Biochemist: The target is the ribonuclease P protein component: MIKAPETLTKRSDFVKLNKGGKHVRAAFVIRFDRNDIGWPRIGITASKKIGNAVARNRAKRRLRAAIRACHPKLMGKAIDINIIARTNILDIAHADLIQDLTACFDLIGGESA

The starting nanobody, numbered sequentially, is: EVQLVESGGGLVQPGGSLRLSCAASGFTIKSAFMSWVRQAPGKGLEWIGRISSSGDTAYNPSLKSLVTISRDNSKNTLYLQMNSLRAEDTATYYCARLEFRDYQFRAIWGQGTTVTVSS

This is the structural model for those sequences.
Amino acid sequence: MIKAPETLTKRSDFVKLNKGGKHVRAAFVIRFDRNDIGWPRIGITASKKIGNAVARNRAKRRLRAAIRACHPKLMGKAIDINIIARTNILDIAHADLIQDLTACFDLIGGESA
Amino acid sequence: EVQLVESGGGLVQPGGSLRLSCAASGFTIKSAFMSWVRQAPGKGLEWIGRISSSGDTAYNPSLKSLVTISRDNSKNTLYLQMNSLRAEDTATYYCARLEFRDYQFRAIWGQGTTVTVSS
Repeated sequence: MIKAPETLTKRSDFVKLNKGGKHVRAAFVIRFDRNDIGWPRIGITASKKIGNAVARNRAKRRLRAAIRACHPKLMGKAIDINIIARTNILDIAHADLIQDLTACFDLIGGESA
Repeated sequence: EVQLVESGGGLVQPGGSLRLSCAASGFTIKSAFMSWVRQAPGKGLEWIGRISSSGDTAYNPSLKSLVTISRDNSKNTLYLQMNSLRAEDTATYYCARLEFRDYQFRAIWGQGTTVTVSS
């Protein structure tokens, strides 16, 4: 039985996304592209621009919480997404982060219909 | 224990039609997002389409005119109707249940059913 990869882990996956679609918001940048797998795969990137390891881990935790809240908007879409933290991720209110991410996921969904 | 069992595969002539079934157990198919994917010999996975919990369908644009996904909630079964079959449609066909866990989307797969299109 062959199963598709469940996560974005390969460098080639991320390189492909950098040539795909893009949405920029205060706390993050989203890169996205269609996939042949048939369901969403989500990656999170927090670079050294965010700060030290503690800051990068906090950025990732905040993005994961937002993804959990917003994930129903991606259900059933064949899309790969990398969410790249921006420094504002450390300061943005949680509700504003959710609002921004939801709006981005809605825009991505409109393209696959 | 969540299980998906595909059936209905076999040998079919070019131009023919076939309906595949996916019997689900351990969850209610009405509340789930379900997909069909296929894998031709020596090829990667190709998404066919999906049906949402609300019953909305979406399809791979290259296959849209040839396939229809449906379900029977009373039998907890997902279906794939395929028409105008060609040799390149020879593949193992899988149904999958999509779930969200540990901040990622994950698929639970059936065992697959093999369709061979040959004269």

Structural biologist: All structures and outcomes here are computed predictions, untested by experiment.

Biochemist: Is the binder variant F100→W + R106→E worth pursuing for binding?

Structural biologist: No, it is predicted to bind far worse. In the binder's CDR3, F100 rests against target helix residues I67, R68 and H71, while R106 forms a salt bridge with target E6. The variant has no reliable pose. Tryptophan may be too bulky and glutamate may repel E6, but their effects cannot be separated.

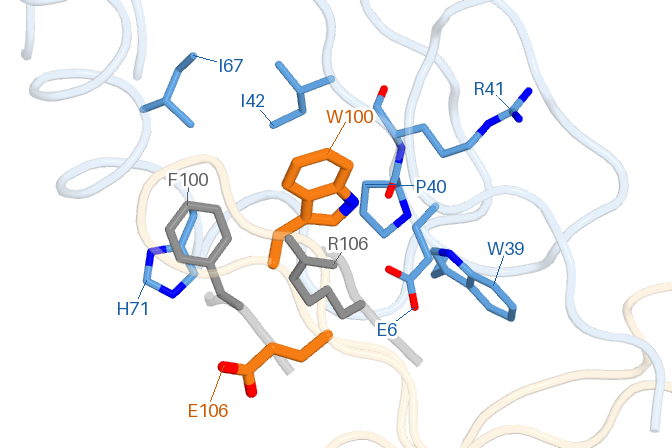
F100→W + R106→E is overlaid on the earlier pose near target E6, I67 and H71, with old side chains gray, new ones orange and target residues blue. In every panel, a dashed line is a polar contact in that particular model; some don't hold up in repeat predictions, and the text doesn't count them.

Biochemist: Does K30→S + F33→Y + R106→H + A107→L bind more tightly than the start?

Structural biologist: No, less tightly in the prediction, with no dependable placement. Originally, binder K30 has no steady contact, F33 touches target M75 and G76, and A107 meets target W39. Mostly neutral histidine would probably lose the bridge to target E6, though any of the four changes could contribute.

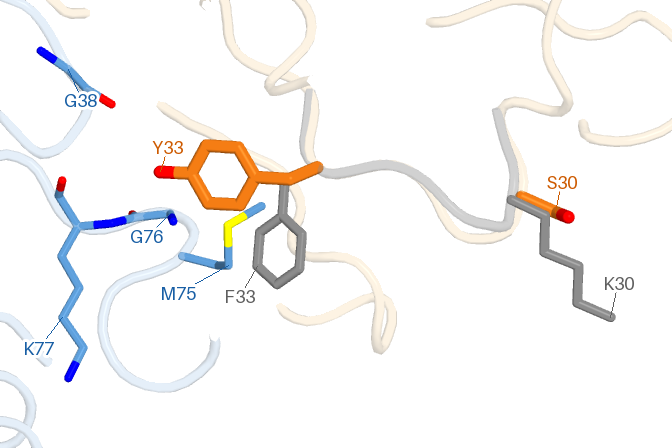
F33→Y + K30→S is overlaid on the earlier pose near target M75 and G76.

Biochemist: Does F100→L + Q104→L weaken the interaction?

Structural biologist: Yes, the modelled interaction is much weaker, and its geometry is uncertain. Binder Q104 touches target T7 and hydrogen-bonds to the backbone of target I42. A leucine side chain cannot make that bond, and at position 100 it may fit the helix less well than a flat ring.

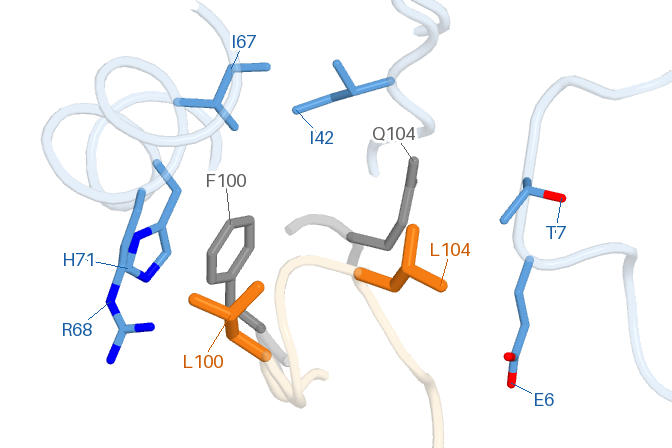
F100→L + Q104→L is overlaid on the earlier pose near target T7, I42 and H71.

Biochemist: Which way does R50→I + L98→T + F105→T + R106→K shift affinity?

Structural biologist: Downward; predicted affinity drops steeply, and no convincing pose emerges. In the start, binder R50 hydrogen-bonds to the backbone of target G76, L98 contacts target W39 and M75, and F105 nestles among target P40, I42, H71, L74 and M75. Small, polar threonines probably cover these largely hydrophobic surfaces poorly. Isoleucine also lacks arginine's hydrogen-bonding group, although lysine keeps the charge at 106.

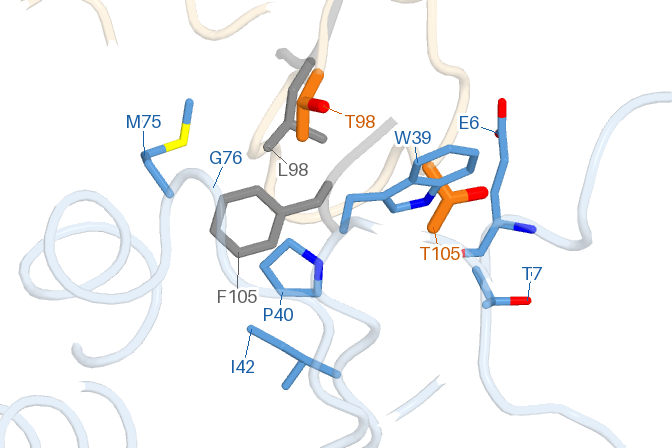
F105→T + L98→T is overlaid on the earlier pose near target W39, P40, I42 and M75.

Biochemist: What happens to binding with K30→S + Y103→D?

Structural biologist: It is predicted to go up, making this the running best. Binder Y103 lies against target R64 and R68; aspartate keeps the R68 contact and adds a salt bridge to it. Position 30 still has no steady partner, and binder L98 loses target M75. Charge pairing plausibly explains the gain, though it is not isolated.

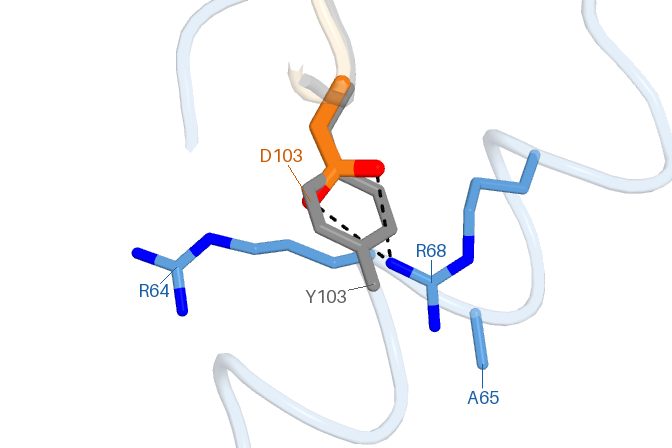
Y103→D is shown beside target R64, A65 and R68.

Biochemist: Is adding F105→R + A107→V worth pursuing?

Structural biologist: No, computed binding is far worse, with no trustworthy pose. Arginine would put a charge into the mostly nonpolar site holding binder F105, while branched valine might sit awkwardly against target W39.

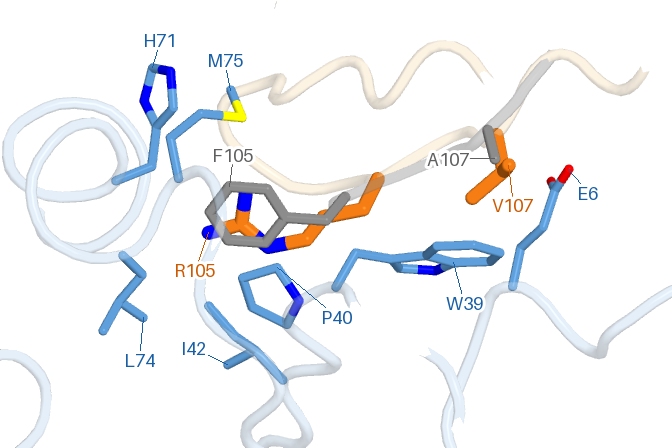
F105→R + A107→V is overlaid on the earlier pose near target W39, I42, L74 and M75.

Biochemist: Does S53→D + D103→Y + Q104→Y + A107→P bind more tightly than the running best?

Structural biologist: Yes, more tightly by prediction, so all four carry forward. The pose shifts. Binder 103 exchanges its bridge to target R68 for contact with target R64, and 104 trades its bond to target I42 for contact with target E6 and T7. Proline still meets target W39, binder L98 regains target M75, and binder D53 has no steady partner. Better packing may outweigh the lost polar bonds, but no single change earns the credit.

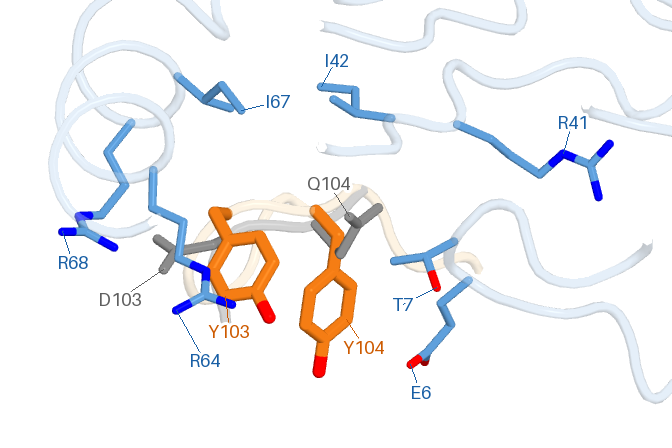
D103→Y + Q104→Y is shown with target E6, T7, I42, R64 and R68.

Biochemist: Does R50→N + F100→L weaken the interaction?

Structural biologist: Yes, it is predicted to weaken greatly. Asparagine preserves the bond to target G76, but leucine leaves target I67 and R68, touching H71, P72 and M75 instead. Binder R101 and D102 gain backbone hydrogen bonds to target H71, and D102 reaches target R68. These apparently cannot replace the ring's fit and the arginine's packing.

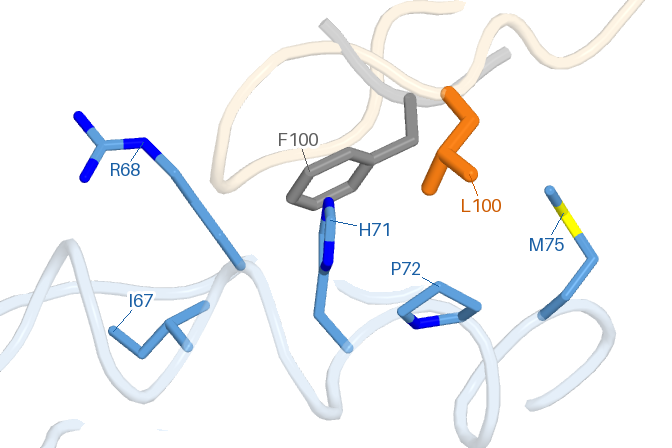
F100→L is shown among target I67, R68, H71, P72 and M75.

Biochemist: Which way does R50→N + P107→Y move affinity?

Structural biologist: Downward; expected affinity drops. The binder adopts a different pose, where position 50 loses target G76 and only grazes target R68 and H71. Position 107 leaves target W39, hydrogen-bonding to target H71 and touching M75. Tyrosine may not fit the old arrangement.

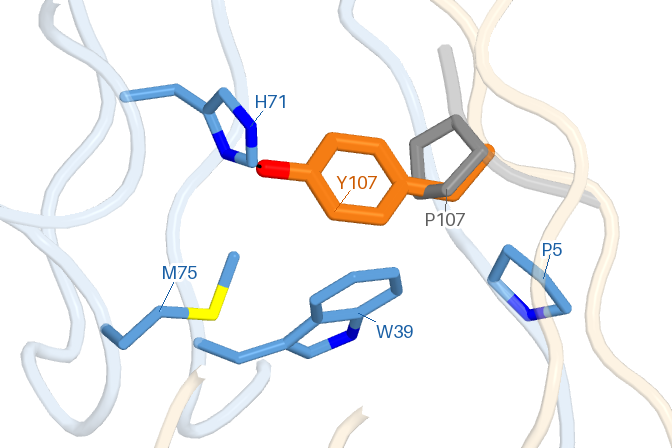
P107→Y is shown with target W39, H71 and M75, the old binder overlaid on the new pose.

Biochemist: What happens to binding with F33→D + Y104→R?

Structural biologist: It falls sharply in the prediction. The pose shifts, with binder 33 keeping target M75 but losing G76, and binder 104 keeping target T7 but losing E6. A short, charged aspartate is probably a poor partner for methionine.

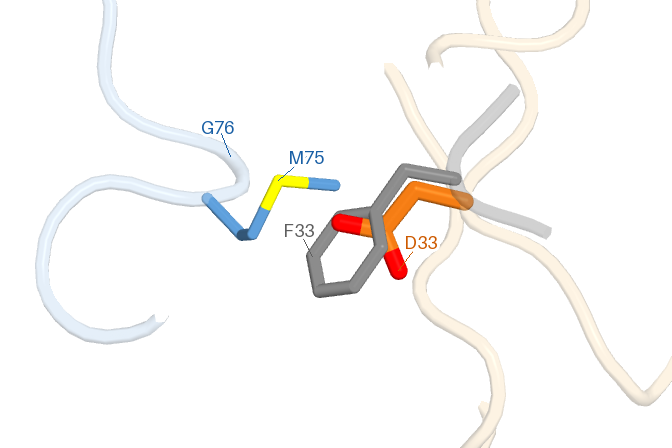
F33→D is shown beside target M75 and G76.

Biochemist: Is F33→M + S35→D + Y103→L + F105→Y worth pursuing?

Structural biologist: No, it is expected to bind far worse, and its placement is unresolved. The rings facing target M75 and R64 at binder 33 and 103 disappear, and position 35, which has no steady contact, gains a charge. Tyrosine's hydroxyl may also be unwelcome in the hydrophobic site around binder 105.

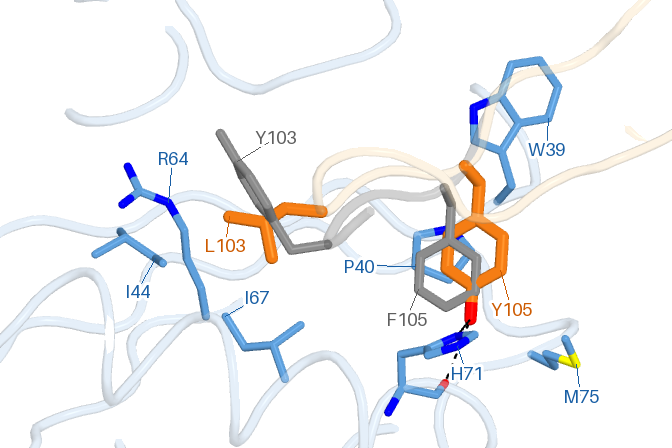
F105→Y + Y103→L is shown with target P40, R64, H71 and M75.

Biochemist: Does F33→I + F100→I + F105→Y + R106→D bind more tightly than the running best?

Structural biologist: No, much less tightly as modelled, without a credible pose. Three aromatic contacts around target H71 and M75 are altered together, and aspartate might repel target E6, so the cause stays ambiguous.

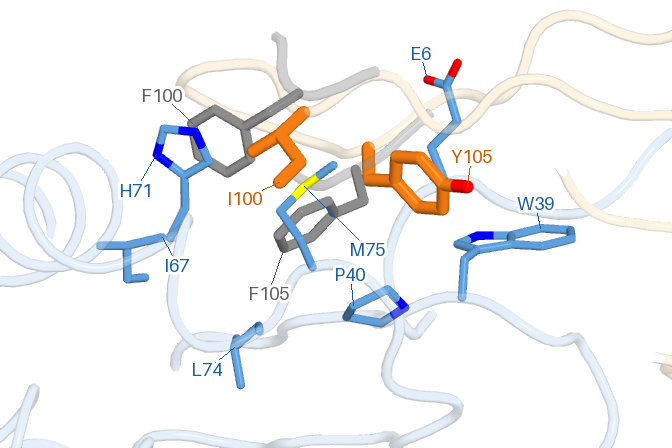
F105→Y + F100→I is overlaid on the earlier pose near target I67, H71, L74 and M75.

Biochemist: Does Y104→R + P107→M weaken the interaction?

Structural biologist: No, the predicted interaction tightens, and this becomes the running best. Binder 104 gives up target E6 and T7 for no steady partner, while methionine maintains contact with target W39. Binder Y103 gains target R68, and binder R106 loses its salt bridge. Flexible methionine may mould better to the tryptophan ring, though the contacts alone do not settle it.

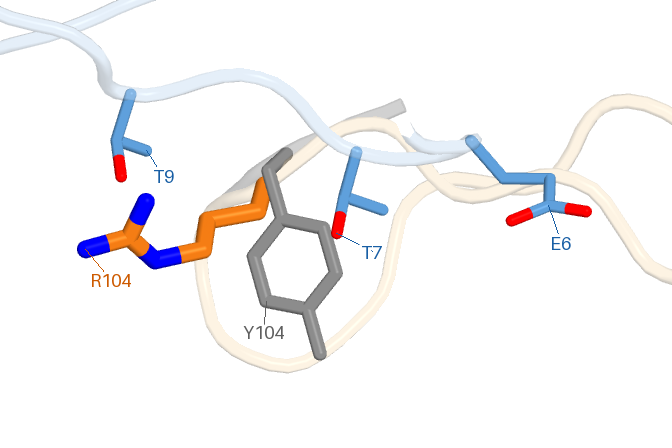
Y104→R is shown near target E6, T7 and T9.

Biochemist: In which direction does F33→Y + M107→A shift affinity?

Structural biologist: Downward; computed affinity drops a long way. Tyrosine still touches target M75 and G76, alanine still touches target W39, and binder R106 regains its bridge to target E6, so the contacts do not explain the loss. The added hydroxyl or thinner coverage of W39 might.

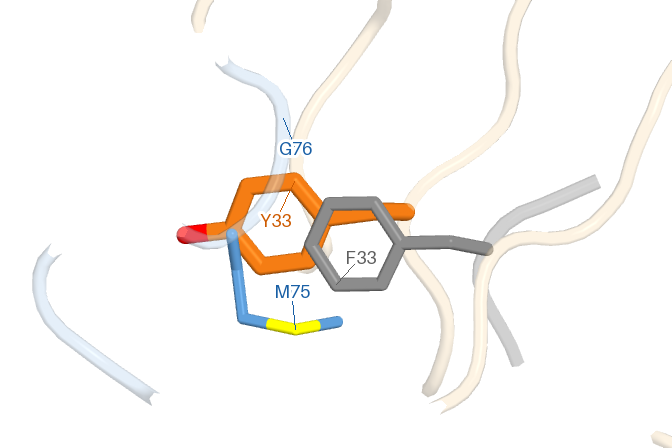
F33→Y is shown beside target M75 and G76.

Biochemist: What happens to binding with A32→D + F100→L?

Structural biologist: It is predicted to fall steeply, leaving no clear pose. Binder A32 has no steady target contact, though a charge there could disturb CDR1. Every design with leucine at 100 fares badly, suggesting that the target helix prefers phenylalanine.

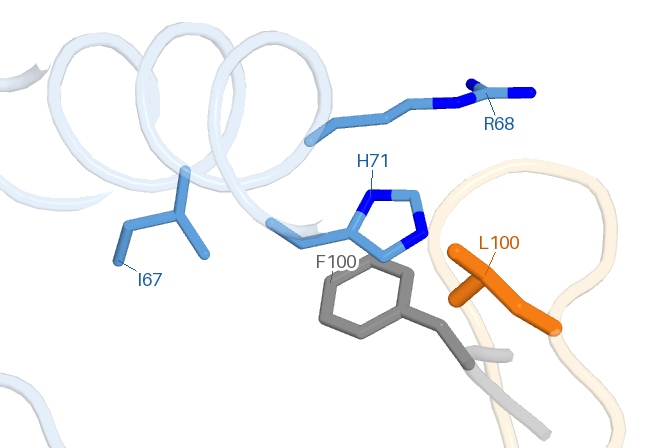
F100→L is overlaid on the earlier pose near target I67, R68 and H71.

Biochemist: Is F33→E + R50→Y + Y103→W + M107→V worth pursuing?

Structural biologist: No, modelled binding is far worse, and the new contacts are uncertain. Possible costs include a charge beside target M75, a lost bond to target G76, extra bulk against target R64 and R68, and a shorter reach toward target W39.

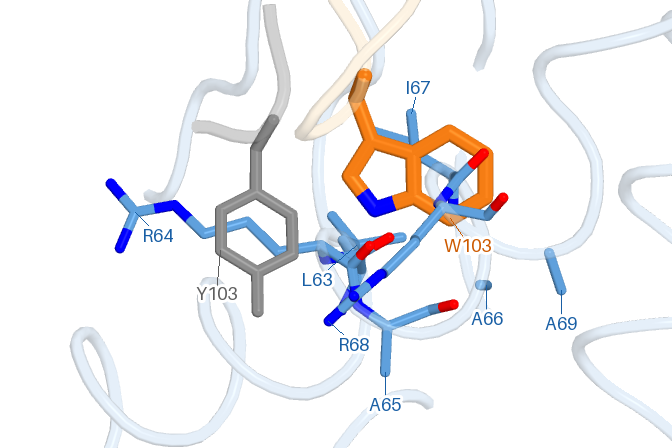
Y103→W is overlaid on the earlier pose near target R64, I67 and R68.

Biochemist: Does D53→S + M107→L bind more tightly than the running best?

Structural biologist: No, less tightly according to the prediction. Binder 53 has no steady contact either way, and leucine still meets target W39. Its branched shape may fit less well, or the lost charge may matter at a distance; the contacts cannot say.

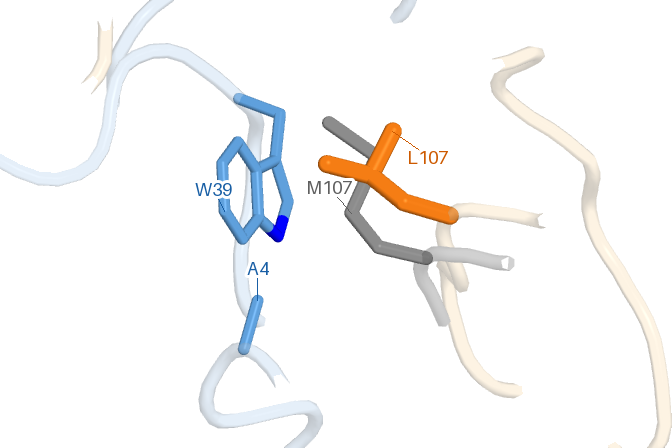
M107→L is shown beside target A4 and W39.

Biochemist: Which design is best overall?

Structural biologist: The one carrying K30→S + S53→D + Q104→R + A107→M. It is predicted to bind far better than the start, with moderate confidence in its interface: EVQLVESGGGLVQPGGSLRLSCAASGFTISSAFMSWVRQAPGKGLEWIGRISDSGDTAYNPSLKSLVTISRDNSKNTLYLQMNSLRAEDTATYYCARLEFRDYRFRMIWGQGTTVTVSS

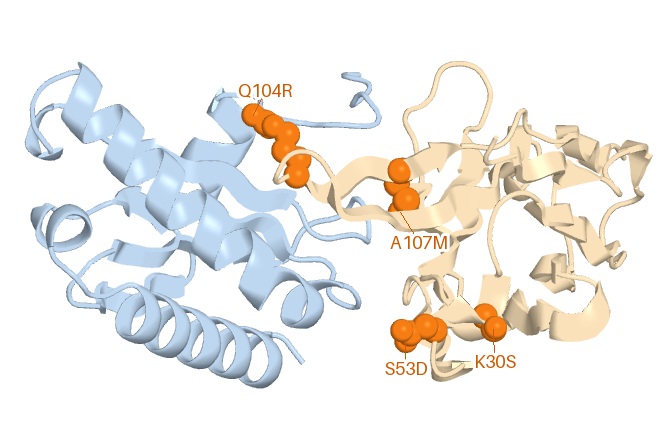
The whole final complex shows the target pale blue and the binder pale orange, with side chains that differ from the start as orange spheres.

Biochemist: What does this target want from a binder?

Structural biologist: The predictions favor a largely hydrophobic interface, with binder F100 against the target helix at I67, R68 and H71, and binder F105 among target P40, I42, H71, L74 and M75. They favor phenylalanine at binder 33 over target M75 and G76, arginine at 50 bonding to the G76 backbone, and tyrosine at 103 along target R64 and R68, where aspartate is also accommodated. Target W39 is best surrounded by binder W47, L98, W109 and a flexible methionine at 107. Steady contact from binder 104 and the salt bridge from 106 appear dispensable.

Since the changes always come in groups, these preferences are inferences. The predictions argue against replacing the phenylalanines at 33, 100 and 105, whether with charged residues, smaller ones or even other aromatics.